Designing a minibinder against UDP-N-acetylmuramate--alanine ligase

The target is a protein annotated as UDP-N-acetylmuramate--alanine ligase, from the FCB group of bacteria, and the chain used here may be a single domain of it.

Target sequence: MESLFSYGTLQYRKVQIETFGRILNGTNDILIGYKLKELKIKNQDVINTSGEENHPIIYKTENKSDFIKGILFKVYKEEIILSDKYEACNYKRINLKFQSGKSGWVYVEK

Starting binder, 77 residues: DSLEKAKKLFEEYKKKGFNVLLADENGKILFETSEDKDFDEYLINYDLNDPIDRAFFNEMLKSGKPDPKKPIVIFIQ

The predicted pose of the binder on its target:
Amino acid sequence: MESLFSYGTLQYRKVQIETFGRILNGTNDILIGYKLKELKIKNQDVINTSGEENHPIIYKTENKSDFIKGILFKVYKEEIILSDKYEACNYKRINLKFQSGKSGWVYVEK
Amino acid sequence: DSLEKAKKLFEEYKKKGFNVLLADENGKILFETSEDKDFDEYLINYDLNDPIDRAFFNEMLKSGKPDPKKPIVIFIQ
Repeated sequence: MESLFSYGTLQYRKVQIETFGRILNGTNDILIGYKLKELKIKNQDVINTSGEENHPIIYKTENKSDFIKGILFKVYKEEIILSDKYEACNYKRINLKFQSGKSGWVYVEK
Repeated sequence: DSLEKAKKLFEEYKKKGFNVLLADENGKILFETSEDKDFDEYLINYDLNDPIDRAFFNEMLKSGKPDPKKPIVIFIQ
């Protein structure tokens, strides 16, 4: 099992069902040192799945008081490929440590 | 029985007015309180074995009615 941190539309039931064929199990967590902004999505398939043209995207800051609340999901290794396809080309995926002490994958600004 | 424990929690939270979703270990939805299955809102997940989630969940219970668009998800263990 892999860990995948979501702060955006991957938390939606519709997105989870359409991307993975199931709802995901996870726990609340906090990513320190990142700040959120909006990204306009151009991929129509992503928009149709999420129901949103604007998706959140995060970027690293120098400020430890900046933080992102999200859900750290448990996913199968093969489901990471499906998640990468949904998040598409606007994000990079990196492994980070969260406030809980757990680690996992996060989609961040390129 | 893990299923019976999960069903009891589901009924307890439903009676308290929470929007509740019960899923099996594979993430298949078994029961839910909402008739609208095309939600586009966030799911709230709680692992009550996790101290952070347990504290957050207890604070939510004290605050009263949950947001009807943010279900409490119960997974069969």

The site on the target includes a largely helical stretch containing Gln11, Tyr12 and Arg13, a loop from Arg22 to Asn25 that presents hydrophobic Ile23, and a strand from Gly26 to Asn28, with Ser50 and Lys102 also contributing. All structures here are computed, and the effect of each mutation is inferred from how a prediction model rates the interface, not from measurement. Every mutation is in the binder, and each design is built on and compared with the template, the best design so far.

1. What happens with L43A/I52E, one mutation in a loop and one in the second helix? Predicted binding is weaker, and the model cannot place the binder reliably. In the template, Leu43 makes a backbone hydrogen bond with the target's Gln11 and rests against its Arg13 and Ile23, while binder Ile52 only grazes target Ser100. Alanine probably leaves too little side chain for that packing, though the new glutamate may share the blame.

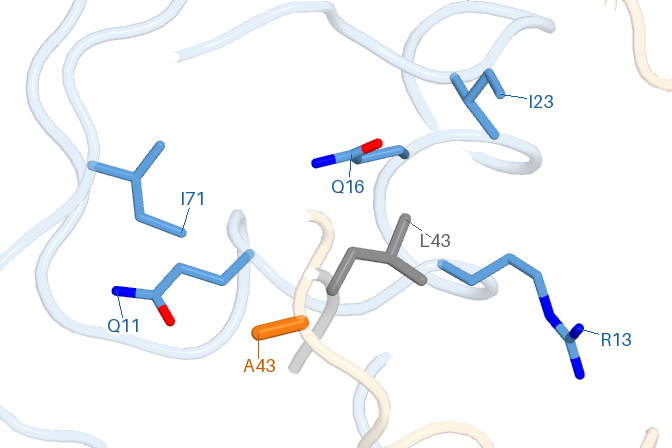
L43A near target Gln11, Arg13 and Ile23, with the old side chain in gray, the new one in orange and target residues in blue. Each close-up shows one of several predicted models, with close polar atoms joined by dashes; the text counts only contacts that most of the models share.

2. How do two aromatic rings fare, in L21Y/L43F? They give much weaker predicted binding and no dependable placement. Leu21, in the binder's first strand, only brushes the target's Arg13, so Leu43 has more to lose. Phenylalanine is hydrophobic too, but its rigid ring may fit poorly between target Arg13 and Ile23. The tyrosine could also crowd that area.

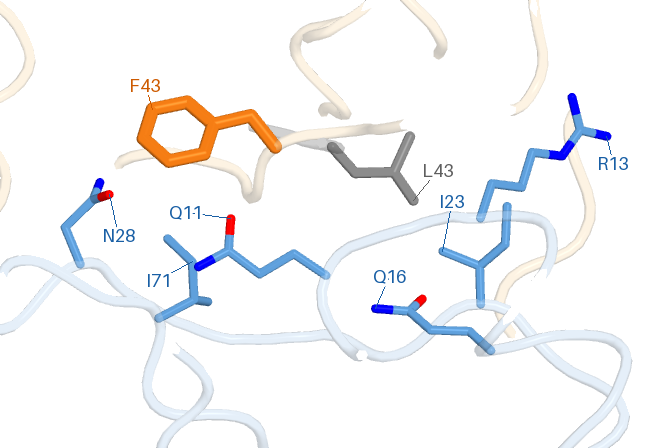
L43F among target Gln11, Arg13, Gln16 and Ile23.

3. Suppose two side chains become polar, with L43E/F75Q? Predicted binding is far weaker, leaving the binder's position uncertain. Phe75, in its third strand, normally lies against the target's Ile23, Leu24 and Asn25. Both mutations remove hydrophobic cover from target Ile23, and any attraction between the new glutamate and target Arg13 appears not to compensate.

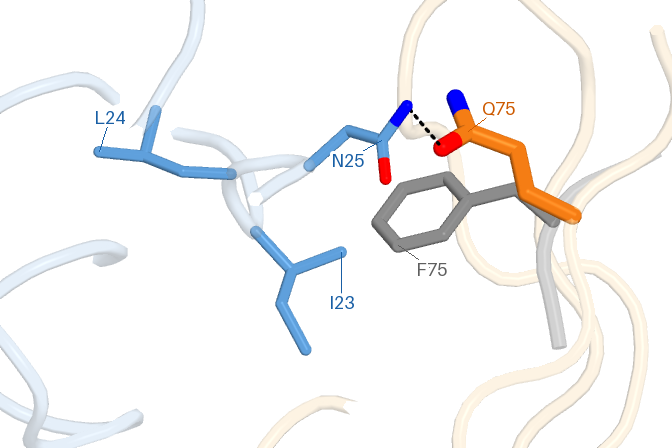
F75Q beside target Ile23, Leu24 and Asn25.

4. What about the conservative pair D40N/S63T? Predicted binding is stronger, and this becomes the template. Binder loop residue Asp40 leans on the target's Tyr12, whereas Asn40 only skims Tyr12 and Glu52. Removing a negative charge near that target glutamate may help. Position 63, in the binder's second helix, has no lasting contact before or after. Elsewhere, binder Ile52 gains packing with target Gln99 and Ser100, and binder Asp53 with target Asn28.

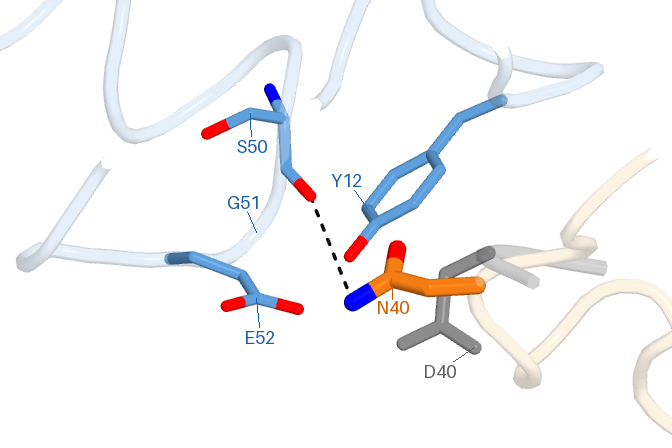
D40N near target Tyr12, Ser50 and Glu52.

5. Where does N26K/Y42Q, a pair of loop mutations, take us? It leads to stronger predicted binding, and both are carried forward. Binder Tyr42 rests on the target's Gln11 and Tyr12; Gln42 keeps the Tyr12 contact and hydrogen bonds to Gln11. An amide that pairs with another amide is a plausible source of the gain, although it is not tested alone. Binder position 26 just brushes target Arg22 either way, and binder Ala23 now sits against target Ile23.

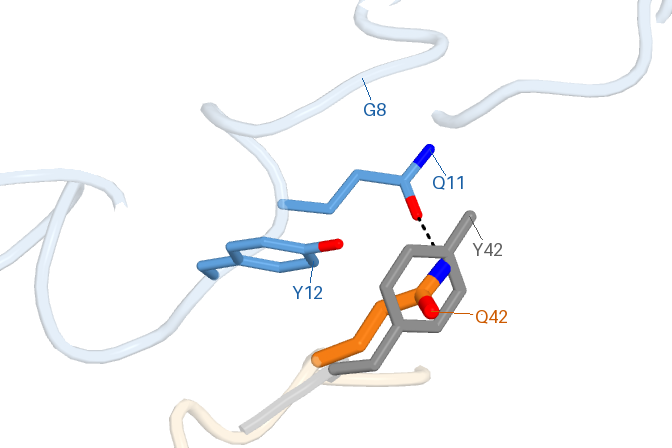
Y42Q beside target Gln11 and Tyr12.

6. What if two loop residues grow, in G27M/N40Q? Predicted binding becomes much weaker, with no reliable arrangement of the complex. The template's Gly27 forms a backbone hydrogen bond with target Ile23. Glycine permits close approach and backbone angles that methionine may not. Binder Asn40 by now rests on target Tyr12 and hydrogen bonds to the backbone of target Ser50, a fit that the longer glutamine could spoil.

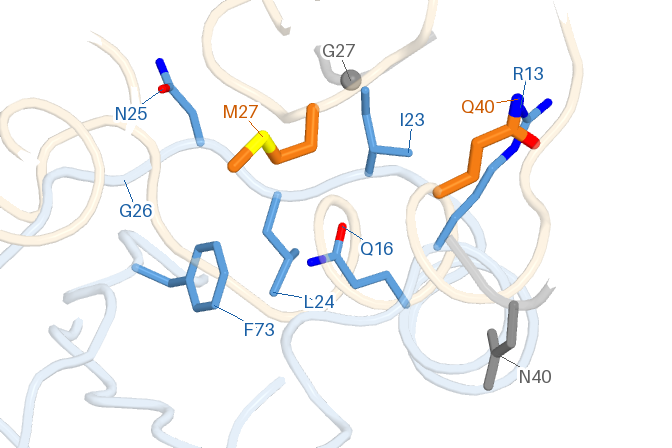
The G27M/N40Q variant laid onto the template's pose, with target residues including Ile23, Leu24 and Asn25.

7. And G27Y/D53S, which enlarges one residue and shrinks another? The result is far weaker predicted binding and an unresolved docking position. Tyrosine puts a bulky ring where the binder's backbone meets target Ile23. Asp53, in the binder's second helix, contacts target Thr27 and hydrogen bonds to both the backbone and side chain of target Asn28. Serine is shorter and unlikely to make both bonds, so either mutation could be responsible.

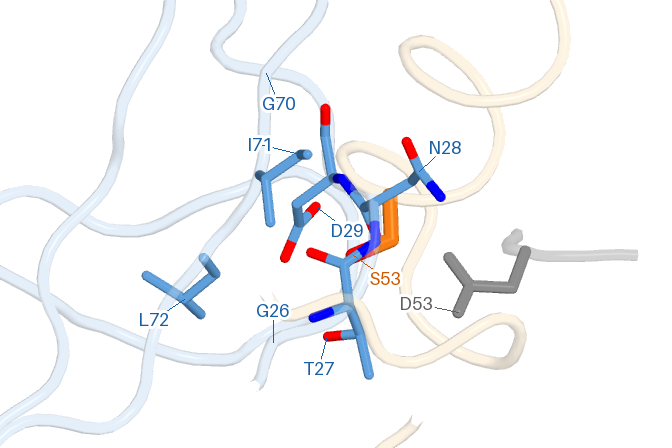
D53S laid onto the template's pose, near target Gly26, Thr27 and Asn28.

8. How does the triple loop change I29F/N40E/Y46N turn out? Predicted binding is much weaker, and no trustworthy complex emerges. Binder Ile29 lies against target Ile23, where a ring may be too large. Glutamate lengthens position 40 and restores its negative charge, which could disrupt the bond to target Ser50's carbonyl or nearby backbone. Binder Tyr46 has only a glancing contact with target Asn28. The three effects cannot be separated.

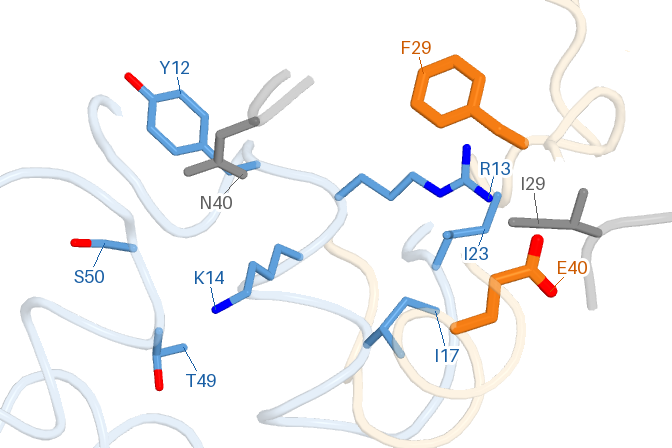
I29F/N40E laid onto the template's pose, with target Tyr12, Arg13, Ile23 and Ser50.

9. What follows from replacing two glutamates, in E32P/E41M? Far weaker binding is predicted, without a settled position for the binder. Its Glu32, in the second strand, and Glu41, in a loop, both form salt bridges with the target's Arg13. Glu41 also lies along that arginine and shares a backbone hydrogen bond with it. Neither replacement can pair with a positive charge, and proline may distort the strand as well.

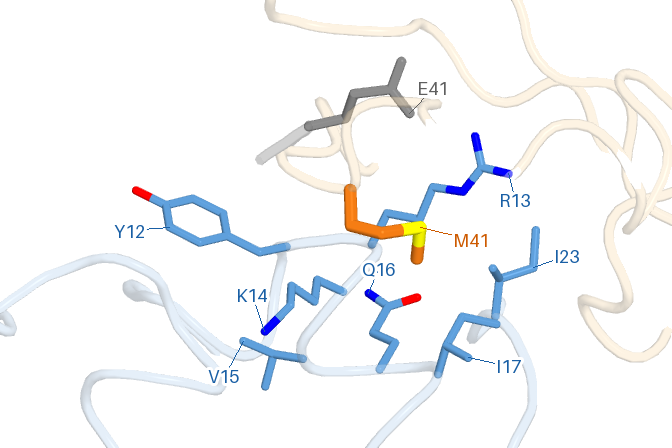
E41M laid onto the template's pose, near target Tyr12, Arg13 and Lys14.

10. What do the larger side chains of Q42W/E59Y bring? They bring much weaker predicted binding, and the model is unsure where the binder sits. Tryptophan replaces the binder amide that hydrogen bonds to target Gln11. Since tyrosine is accommodated here in earlier designs, the larger double ring may be the problem. Binder Glu59, in the second helix, has no consistent target contact, so the contacts say little about its role.

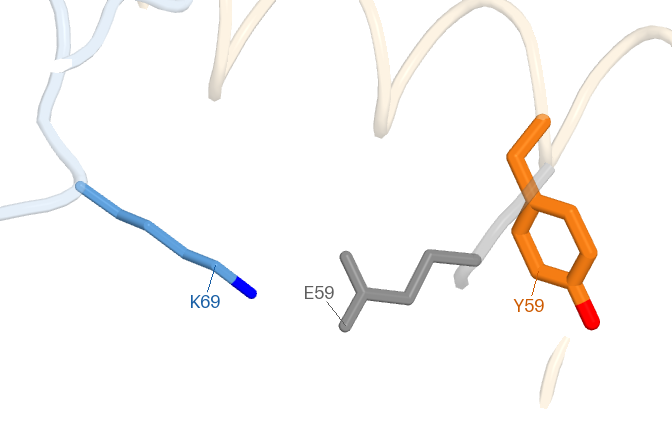
E59Y laid onto the template's pose, near target Lys69.

11. Next comes K5E/N45V, in the first helix and a loop: which way does it go? Predicted binding is stronger, giving a new template. Binder Val45 keeps the hydrogen bond that Asn45 makes through its backbone to target Asn28, and position 5 stays out of steady contact. Binder Asp47 gains a hydrogen bond to target Thr27, and binder Asp50 settles against the same residue. Contacts from binder Ile52 to target Ser100 and binder Phe56 to target Asn28 are lost. Valine favors an extended backbone and may help align the loop along the target's strand, though K5E could contribute.

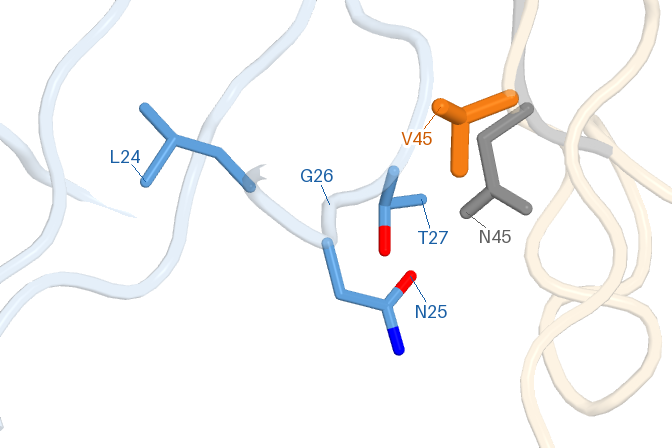
N45V alongside target Asn25, Gly26 and Thr27.

12. What becomes of the complex with L21N/L43V? Its predicted binding is far weaker, and its geometry is in doubt. Valine is shorter than leucine and branches nearer the backbone, so it may not reach both Arg13 and Ile23 on the target. Binder Leu21 hardly meets target Arg13, but a polar asparagine could unsettle the binder's first strand.

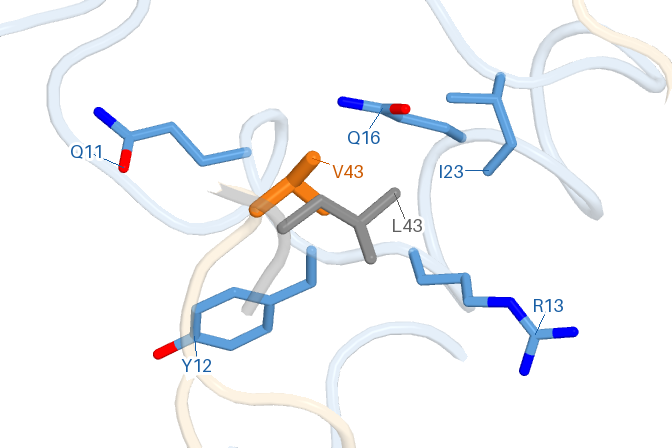
L43V near target Gln11, Arg13 and Ile23.

13. How about L21I/I29V/F31E, in and between the first two strands? This time predicted binding is stronger, and the template takes all three. Binder Ile21 lightly touches target Arg13 and Ile23, where leucine brushes only Arg13. Binder Val29 grazes the same pair, giving up isoleucine's firmer contact with Ile23. Position 31 makes no persistent target contact as either residue. These contacts do not explain the gain.

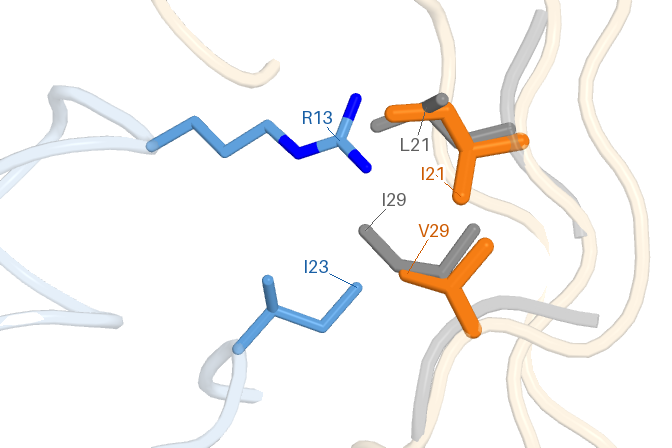
L21I/I29V near target Arg13 and Ile23.

14. What does trimming two side chains do, in E32A/L43V? It makes predicted binding much weaker and the binder's placement unreliable. Alanine cannot form binder Glu32's salt bridge with target Arg13, and valine shortens the side chain that lies against the same arginine. L43V has now fared badly with two different partners, which casts suspicion on it without isolating it.

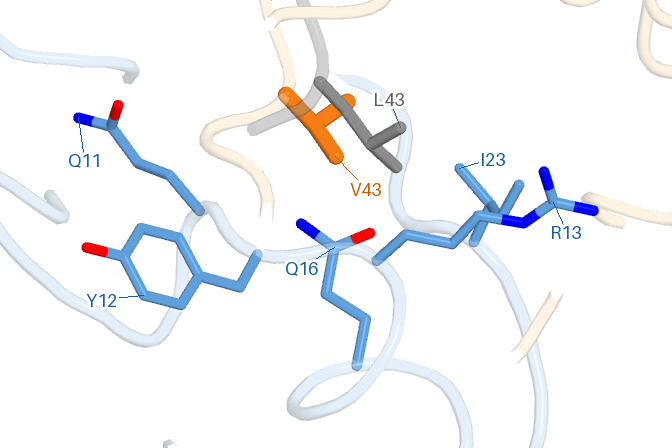
L43V with target Tyr12, Arg13, Gln16 and Ile23.

15. And if we make G27L/E32D? Predicted binding is far weaker, with no convincing docked structure. Leucine, like methionine and tyrosine before it, may obstruct the binder's backbone bond to target Ile23. Aspartate keeps the charge at binder position 32 but is one carbon shorter, and may fall short of target Arg13.

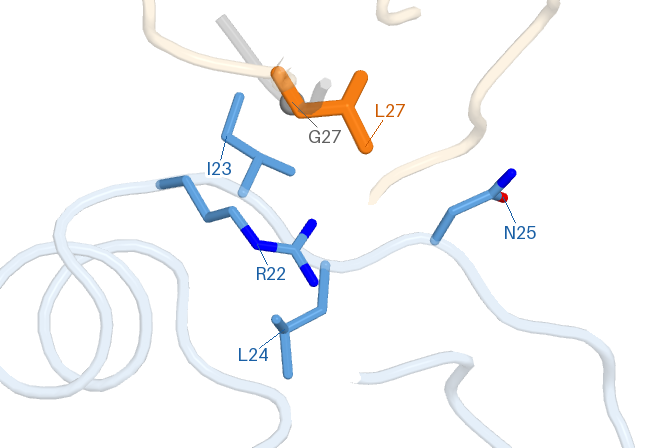
G27L beside target Arg22, Ile23 and Leu24.

16. What is the effect of three loop mutations, K26A/L43M/Y46G? Predicted binding is much weaker, although the binder still docks. Its Met43 keeps leucine's contacts with target Gln11, Arg13 and Ile23 and also reaches Gln16. Binder Ala26 and Gly46 touch the target only lightly, as their predecessors do. Binder Ile21, Val29 and Gln42 gain packing, but Ala23 loses its contact with target Ile23, and binder Glu41 loses its packing and backbone bond with target Arg13. Methionine may shift its neighbors, or glycine may loosen the loop.

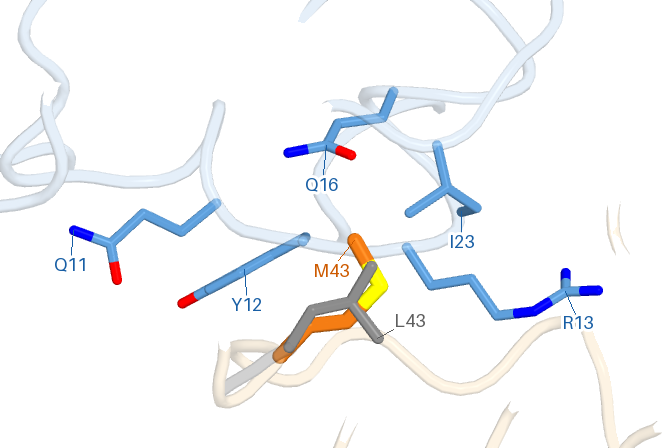
L43M among target Gln11, Arg13, Gln16 and Ile23.

The best overall is design 13, which carries K5E/L21I/N26K/I29V/F31E/D40N/Y42Q/N45V/S63T. Its predicted binding is far stronger than the starting binder's, and its interface is modelled with confidence.

Final binder: DSLEEAKKLFEEYKKKGFNVILADEKGKVLEETSEDKDFNEQLIVYDLNDPIDRAFFNEMLKTGKPDPKKPIVIFIQ

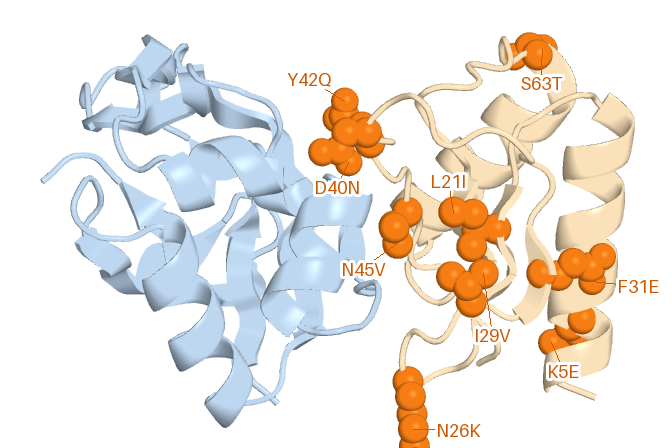
The final complex, with the target in pale blue, the binder in pale orange and side chains that differ from the start as orange spheres.

So what does this target want? Mutations always came in groups, so the lessons for single positions are inferences. Around the target's Ile23, the predictions favor a hydrophobic cluster of binder Ala23, Leu43, Val73 and Phe75, with Gly27 allowing a backbone hydrogen bond. Every design that replaces Leu43 or Gly27 has weaker predicted binding. For the target's Arg13, they favor full-length glutamates at binder positions 32 and 41.

Near the target's Gln11, Tyr12 and Ser50, the predictions favor neutral amides on the binder, a short Asn40 and a longer Gln42. Along the target's strand, they favor binder Val45 against Gly26, Asp47 hydrogen bonding to Thr27 and Asp53 to Asn28, with binder Asp50 pairing with target Lys102. They argue against adding a side chain at binder position 27, reshaping Leu43, lengthening Asn40, placing rings at 21 or 29 or tryptophan at 42, and shortening or neutralizing the acids that hold the target's Arg13 and Asn28.